# Reading a nanobody interface with desulfoferrodoxin

A lysine on one of the target's strands stands out at this site, with nanobody side chains gathered around it. The target is a desulfoferrodoxin ferrous iron-binding domain-containing protein from Nitrospirota, possibly just one domain of it. Every structure and binding effect here comes from computation, with no experiment behind it.

Target sequence: MNRLSSRESPSALEQKHVPAIKAPDTVQAGAWFDVRINVGFMQEHPSTPEHWITKIKLLIDGSEAAESEFKKGGITSSNTVLSIKLASNARLEAIEHCNLHGTWISDPVDIKVT

Starting nanobody: QVQLVESGGGLVQAGGSLRLSCAASGRTLSIYTMGWFRQAPGKEREFVAAIDWKDGSTYYADSVKGRFTISRDNAKNTVYLQMNSLKPEDTAVYYCAADDYKLTGYTESDFDYWGQGTQVTVSS

Predicted structure:
Amino acid sequence: MNRLSSRESPSALEQKHVPAIKAPDTVQAGAWFDVRINVGFMQEHPSTPEHWITKIKLLIDGSEAAESEFKKGGITSSNTVLSIKLASNARLEAIEHCNLHGTWISDPVDIKVT
Amino acid sequence: QVQLVESGGGLVQAGGSLRLSCAASGRTLSIYTMGWFRQAPGKEREFVAAIDWKDGSTYYADSVKGRFTISRDNAKNTVYLQMNSLKPEDTAVYYCAADDYKLTGYTESDFDYWGQGTQVTVSS
């Protein structure tokens, strides 16, 4: 599994493949909120019939919670929005799979629950 | 909502410098991240630089590292882009962008608030 080696000097491959998570830093316990996941964190990944992001998974505290599968290259985008709720502080990670460039995991995002 | 107004664009000779400003107004206490994008004619809008409003961390596209500097003035809710050693390929409309969240990505889709843009033209 591939990950970002340096946020300050990312390779071209990292810029297009490392997922980015957008979510609030603090949420109320039991309240629904949105988590947006875009691939990749500095440049959008292309989508063609031959080369696209086939799935995105959300991990909560290292456990797979939800998945978006993209079955049609050239038609589906490289992002998703997932609504979740949390009872306590959690660490989010996103995993994506590119049919040509393998599997990539994001840096973690910590959510405070109040 | 949040409104963003860019200023400081213009015509400059290659090798010259410009300083862009972006003033935020409205519900600005919620802003966590500000940044700059640019769009040359016939090209997609591309990331230039971003700054985390709280810890001051900065991020740059490869094409501008060492030449451009992003900075902030928290009291004025203003972000600046100092552009040095300008090249003709820096010619573009420059857009200020902002978001309510601490961002881990810097593509167009990560930012919710956008300015109207300011033209920068670099002549040879």
């Amino acid at each position: 599994m591939n990950r970002l080696s340096s946020r300050e000097s990312p390779s071209a491959l990292e810029q297009k493949h490392v997922p980015a998570i957008k979510a609030p830093d603090t949420v109320q316990a039991g309240a629904w909120f949105d988590v947006r996941i875009n691939v990749g964190f500095m440049q959008e990944h292309p989508s063609t019939p031959e080369h696209w992001i086939t799935k995105i998974k959300l991990l909560i505290d290292g456990s797979e919670a939800a998945e978006s599968e993209f079955k049609k290259g050239g038609i589906t985008s490289s992002n998703t929005v997932l609504s979740i709720k949390l009872a306590s502080n959690a660490r989010l990670e996103a995993i994506e799979h590119c049919n040509l460039h393998g599997t990539w995991i994001s840096d973690p995002v910590d959510i405070k629950v109040t | 909502q949040v409104q963003l107004v860019e200023s400081g664009g213009g015509l400059v000779q290659a090798g010259g410098s410009l300083r862009l400003s972006c003033a935020a107004s409205g519900r600005t206490l919620s802003i966590y991240t500000m940044g700059w994008f640019r769009q040359a004619p016939g090209k997609e809008r591309e990331f230039v630089a971003a700054i985390d409003w709280k810890d001051g961390s900065t991020y740059y596209a490869d094409s501008v590292k060492g030449r451009f500097t992003i900075s902030r003035d928290n009291a004025k809710n203003t972000v600046y882009l100092q552009m040095n050693s300008l090249k003709p390929e820096d010619t573009a409309v420059y857009y200020c962008a902002a978001d309510d969240y601490k961002l881990t990505g810097y593509t167009e889709s990560d930012f919710d608030y956008w300015g109207q843009g300011t033209q920068v033209t670099v002549s040879s």

Numbering is sequential along each chain, not by an antibody scheme. The lysine is target K22, met by D99, Y101, L103, D110 and D112 of the binder's third binding loop, CDR3. That loop also reaches the target's F41–E44 stretch, while CDR2 and the framework meet target R7 and E8. Each variant changes the parent, the best design so far, and is compared with it.

## 1. D112N

What happens when D112N removes a negative charge from CDR3?

The variant ranks about level with the parent, which stays. D112 forms a salt bridge with target K22, whereas asparagine finds no steady contact. That bridge appears dispensable here, perhaps because binder D99 also pairs with the lysine.

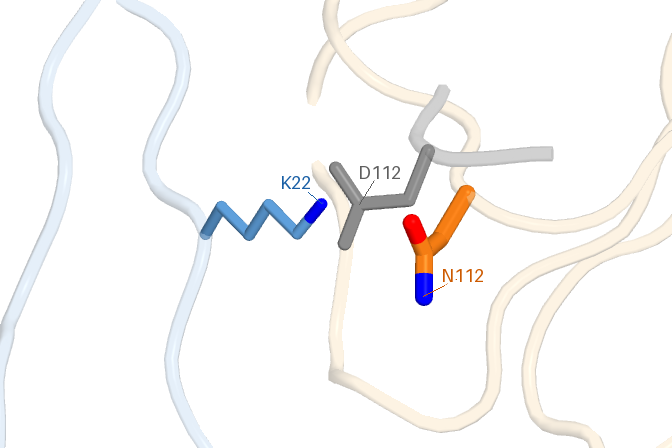
D112N beside target K22, with the old side chain gray, the new one orange and target residues blue. Dashes in these pictures mark polar contacts in a single prediction; the text counts only contacts that most of the models share.

## 2. L103M

How does L103M, an exchange of nonpolar CDR3 side chains, fare?

Predicted affinity rises, and M103 is carried forward. Both residues rest against target K22, so the contacts alone do not explain the gain. Flexible, unbranched methionine may fit the lysine's hydrocarbon stem better.

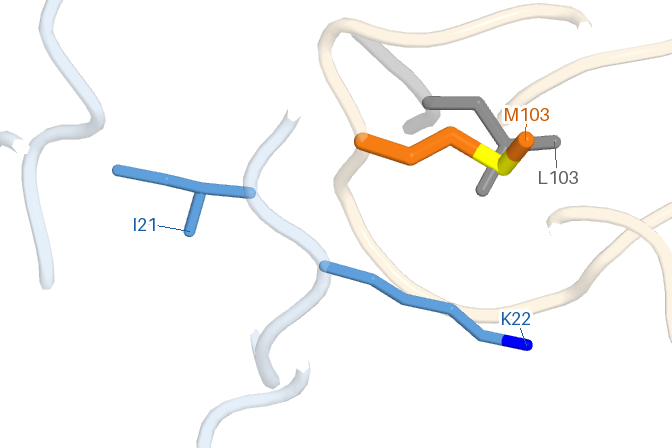
L103M with target I21 and K22.

## 3. K102G+T104V

What does K102G+T104V do in the middle of CDR3?

Predicted affinity falls sharply, and no reliable bound arrangement emerges. In the parent, K102 bridges to target D25, lies against target V109 and hydrogen-bonds to the backbones of target A23 and D110. T104 bonds to target I21 through both backbone and side chain. Glycine may loosen the loop and valine lacks threonine's hydroxyl, but their effects cannot be separated.

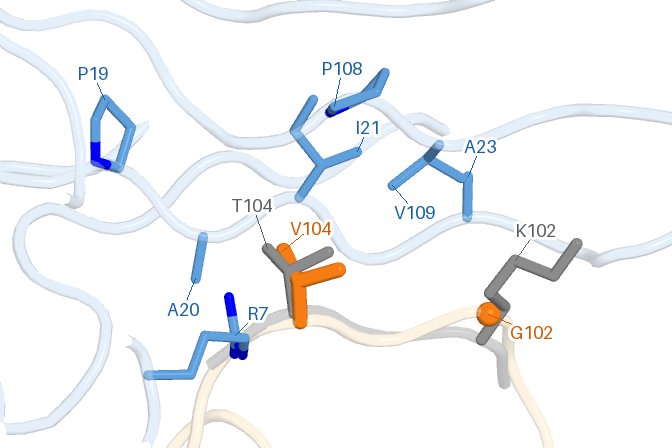
K102G+T104V with target R7, P19–I21, A23, P108 and V109.

## 4. M103R

How does the interface respond to the positive charge of M103R?

The variant scores far below the parent. Arginine still lies against target K22, as methionine does, but probably places like charges too close together. Farther away, binder K65 loses its hydrogen bond to target E8, and binder T107 and S109 lose touch with target E44.

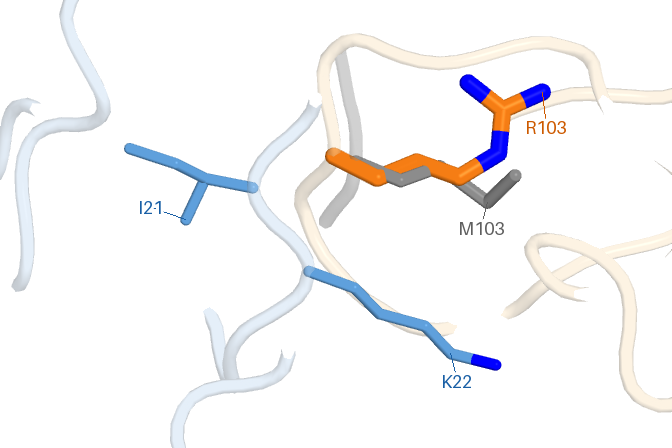
M103R with target I21 and K22.

## 5. W53R

What follows when W53R puts arginine into CDR2?

This variant ranks better and becomes the parent. W53 has no steady target contact, while R53 forms a salt bridge with D25 in a target loop. Binder Y32 lets go of D25, and binder K102 trades its own bridge to it for a backbone hydrogen bond. Arginine seems to be the more effective partner for this acid.

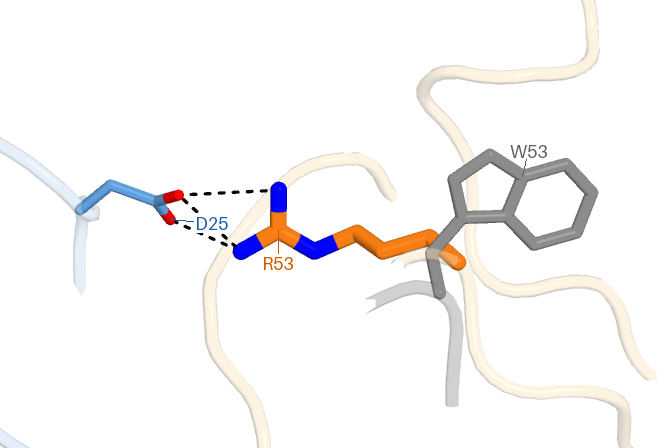
W53R with target D25.

## 6. D99H+Y101L

Where does the CDR3 pair D99H+Y101L rank?

It ranks far worse. H99 loses the aspartate's packing and salt bridge with target K22, while L101 keeps the tyrosine's contacts with target K22, A23 and P24. The bond from binder K102 to target D25 also goes, as does a bridge the parent's D112 makes to target R36. Lost charge pairing is a plausible cause, though leucine may contribute.

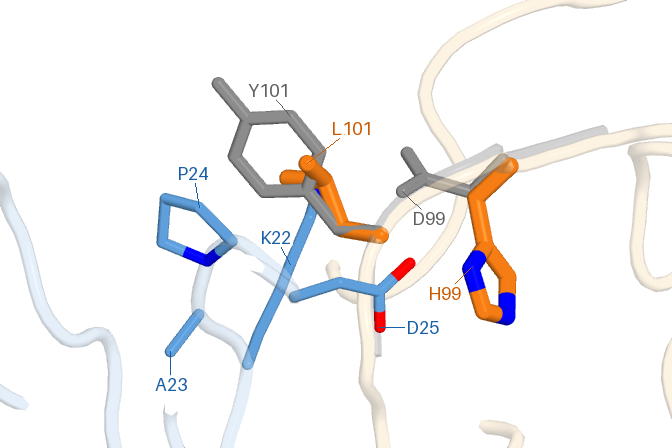
D99H+Y101L with target K22, A23, P24 and D25.

## 7. K102R+T104S

What comes of the chemically conservative K102R+T104S?

Predicted affinity drops steeply. S104 preserves the threonine's hydrogen bonds to target R7 and I21. R102 keeps contact with target A23, D25 and V109 but lacks the lysine's hydrogen bonds to target D25 and D110, and binder D99 stops packing against target K22. Either arginine's bulk or the missing threonine methyl could be disturbing a close fit.

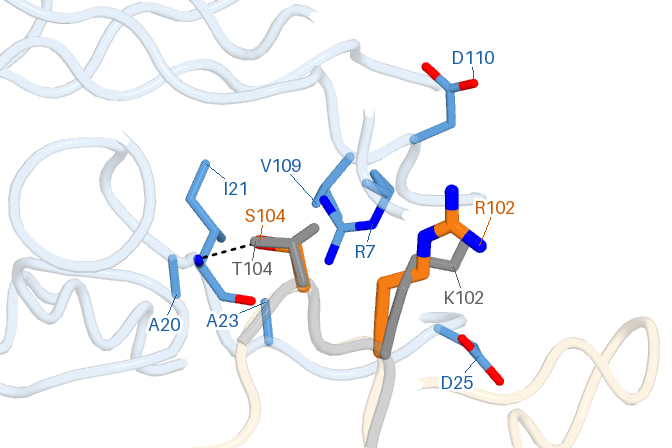
K102R+T104S with target R7, A20, I21, A23, D25, V109 and D110.

## 8. K102N+S109G

How does K102N+S109G, which shortens two CDR3 residues, compare?

It scores above the parent, and both changes are kept. N102 gives up the backbone bond to target D25 but still touches D25 and V109 and bonds to the target's A23 and D110 backbones. Binder position 109 exchanges serine's hydrogen bond to target E44 for a glycine backbone bond to target R36, and binder T107 leaves target E44. The loop may settle more comfortably, though neither change can be credited alone.

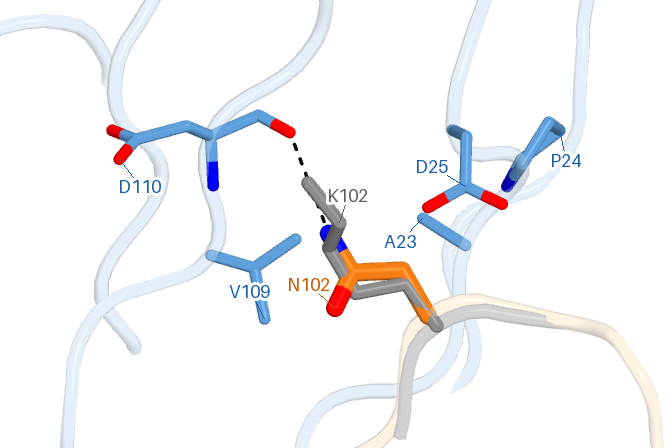
K102N with target A23, P24, D25, V109 and D110.

## 9. R53W+Y101F

What is the effect of restoring tryptophan and removing a hydroxyl with R53W+Y101F?

The pair ranks far worse. W53 gives up the salt bridge to target D25, and F101 retains target K22 and A23 but loses P24. Variant 5 suggests that the reversion accounts for some of the loss, but phenylalanine's share is unknown.

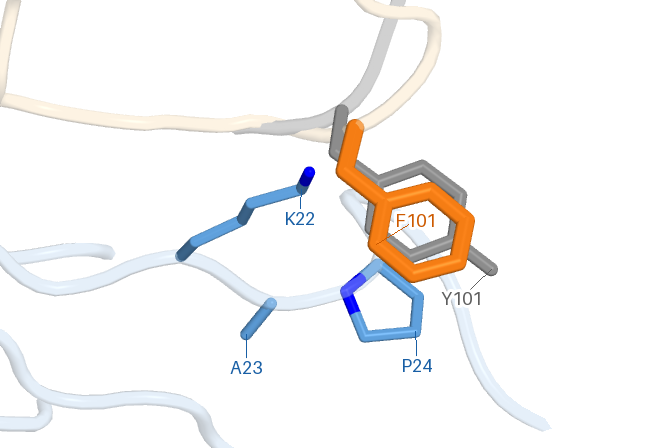
Y101F with target K22, A23 and P24.

## 10. R53Y

How does R53Y, offering a hydroxyl in place of a charge, perform?

Predicted affinity falls a long way. Tyrosine hydrogen-bonds to target D25 where arginine forms a salt bridge, and binder D112 loses its bridge to target R36. Together with the tryptophan result, this suggests that D25 is best met by a positive charge here.

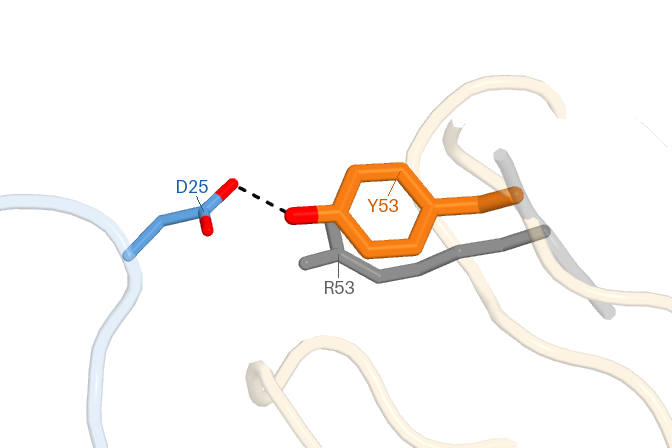
R53Y with target D25.

## 11. D112L

What happens when D112L makes this CDR3 position nonpolar?

The variant scores below the parent. D112 now bridges both target K22 and R36, whereas leucine only grazes K22. Binder Y106 stops packing on target F41, although binder Y59 gains a hydrogen bond to target R7. Since asparagine was tolerated in an earlier parent, the cost may reflect lost polarity, the additional R36 bridge, or both.

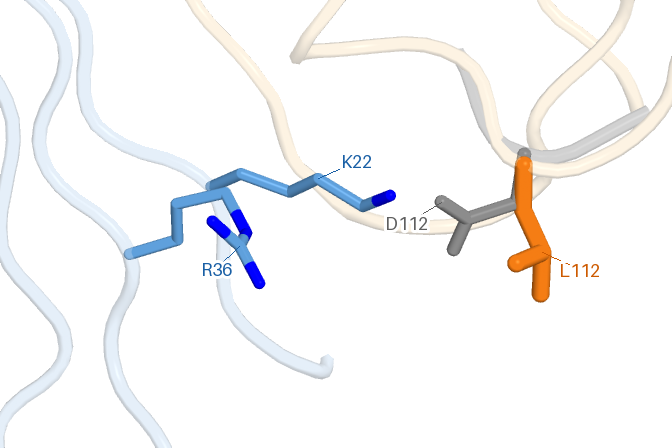
D112L with target K22 and R36.

## 12. G105Y

What does adding a ring to CDR3 with G105Y do?

Predicted affinity plunges, and the model cannot place the binder with confidence. G105 only brushes target A20 and F41, between binder residues that bond to the target's backbone. There may be no room for tyrosine, or the loop may need a bend that glycine allows.

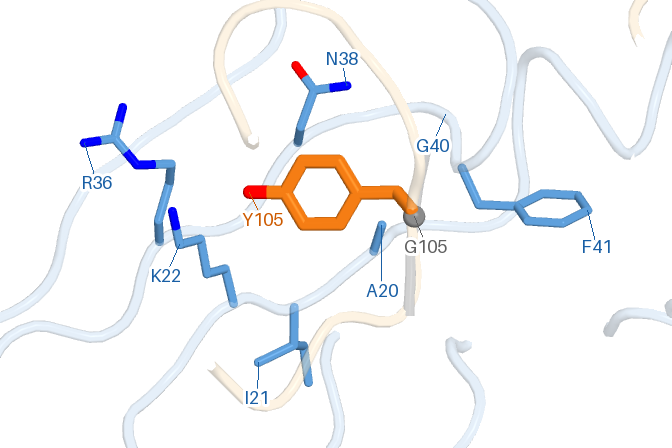
G105Y with target A20, I21, K22, R36, N38, G40 and F41.

## 13. D99Y

How does D99Y, an aromatic in place of a CDR3 acid, rank?

It ranks far worse. Aspartate packs and pairs with target K22, but tyrosine holds no steady contact. The links from binder T104 to target R7 and binder D112 to target R36 also vanish, and a new bond from binder Y59 to R7 does not compensate. The acid may help position the whole loop.

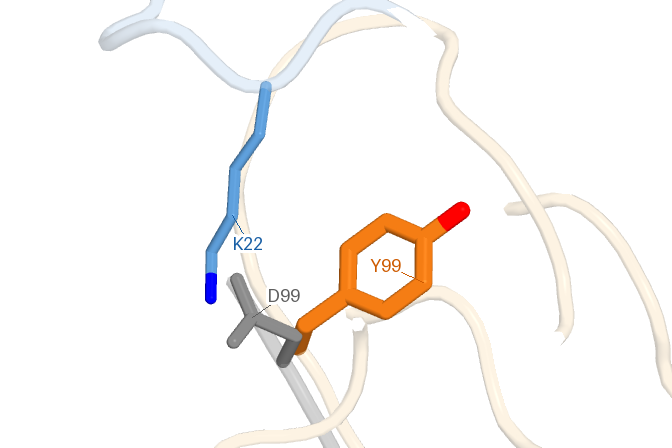
D99Y with target K22.

## 14. T107H

What results from enlarging a CDR3 side chain with T107H?

Predicted affinity falls. Threonine sits against target M42 and Q43, while histidine touches target N38 and E44 instead. The ring apparently fits this target loop less well than the compact threonine.

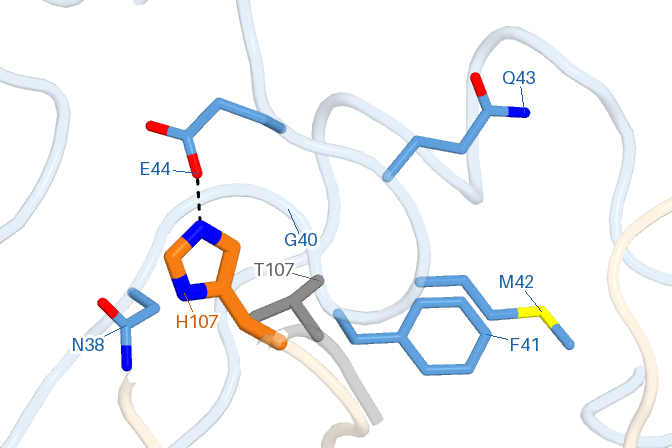
T107H with target N38 and G40–E44.

## 15. Y106F

How much does removing a CDR3 hydroxyl with Y106F matter?

Predicted affinity is essentially unchanged, so the parent stays. Phenylalanine keeps the packing and backbone hydrogen bond with target F41 and adds contact with target R7. The hydroxyl seems to contribute little.

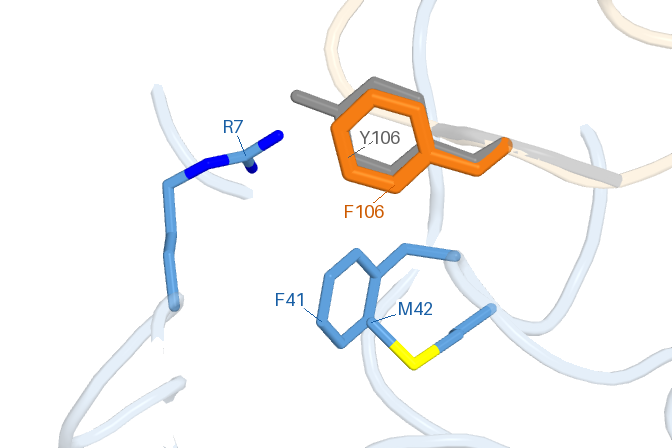
Y106F with target R7, F41 and M42.

## 16. D99R

What follows from the charge reversal D99R?

The variant scores far below the parent. R99 loses the aspartate's hold on target K22, and binder T104, D110 and D112 lose links to target R7, K22 and R36, respectively. Repulsion may contribute, but tyrosine also ranks far worse here, so the missing small acid is the likelier common cause.

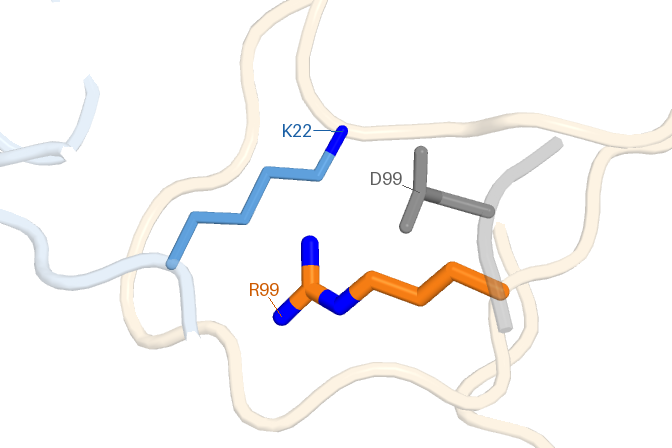
D99R with target K22.

## 17. F111N

Where does F111N, a small polar residue in place of a CDR3 ring, land?

It ranks far worse. Both side chains make only glancing contact with target K22, so direct contacts explain little. Binder D112 does lose its bridge to target R36, hinting that phenylalanine supports the loop's shape.

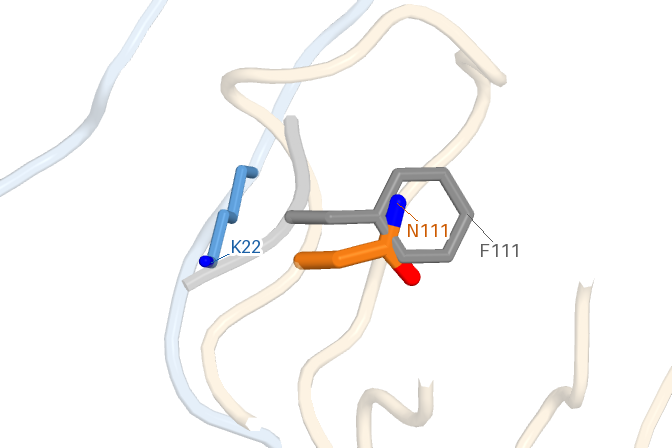
F111N with target K22.

## 18. T107M

How does the longer reach of T107M affect the design?

Predicted affinity declines. Methionine keeps threonine's contacts with target M42 and Q43 and adds F41 and E44, but binder Y106 no longer packs on F41. As with histidine, a larger side chain seems to disturb the fit, even though this one touches more of the target.

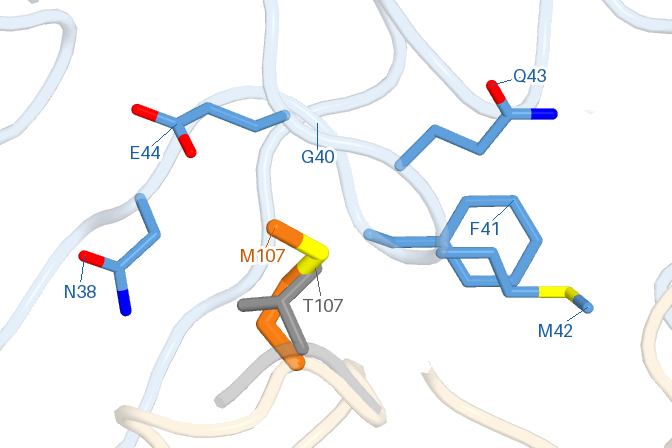
T107M with target N38 and G40–E44.

## 19. K54E+Y106I

What does K54E+Y106I do across CDR2 and CDR3?

The pair scores below the parent. Neither residue at position 54 contacts the target steadily. I106 keeps the backbone bond to target F41 but shifts its packing from F41 to M42, and binder Y59 gains a bond to target R7. Losing the ring could be responsible, but so could the charge reversal acting at a distance.

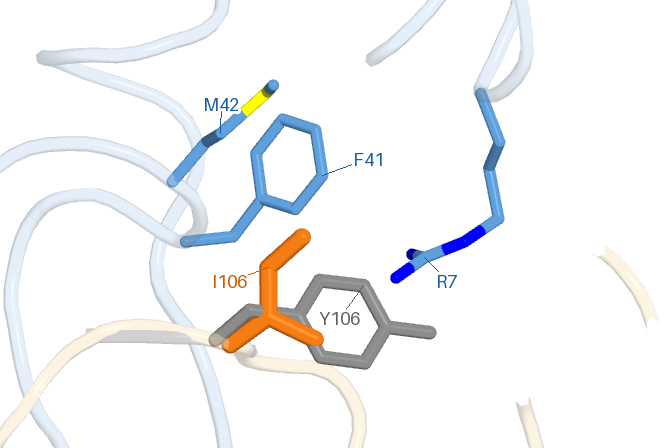
Y106I with target R7, F41 and M42.

## What the predictions favor

The best design is variant 8, which carries W53R+K102N+L103M+S109G and ranks far better than the start, with a confidently predicted interface.

Its sequence: QVQLVESGGGLVQAGGSLRLSCAASGRTLSIYTMGWFRQAPGKEREFVAAIDRKDGSTYYADSVKGRFTISRDNAKNTVYLQMNSLKPEDTAVYYCAADDYNMTGYTEGDFDYWGQGTQVTVSS

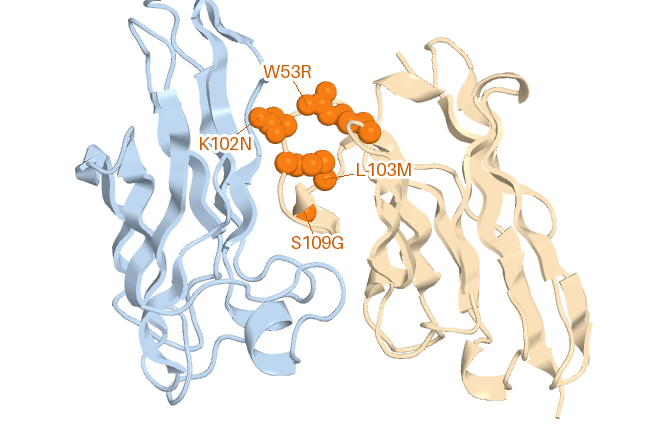
The whole final complex, with the target pale blue, the binder pale orange and side chains that differ from the start as orange spheres.

The predictions favor surrounding target K22 with an acid at binder position 99 and uncharged packing from Y101 and M103. Position 112, facing target K22 and R36, is best kept acidic or at least polar. Target D25 favors arginine at binder position 53 over either aromatic tried.

Along the target's I21–A23 stretch, binder N102 and T104 supply backbone pairing, with N102 and G109 supported only as a pair. The target's F41–Q43 loop appears to suit an aromatic ring at binder position 106, with or without a hydroxyl, and compact threonine at 107.

The changes to avoid are a positive charge at binder position 103, loss of the acid at 99, and extra bulk at 105 or 107. Binder G105 and F111 are worth keeping despite their faint contact with the target, probably because they shape the loop that carries the interface.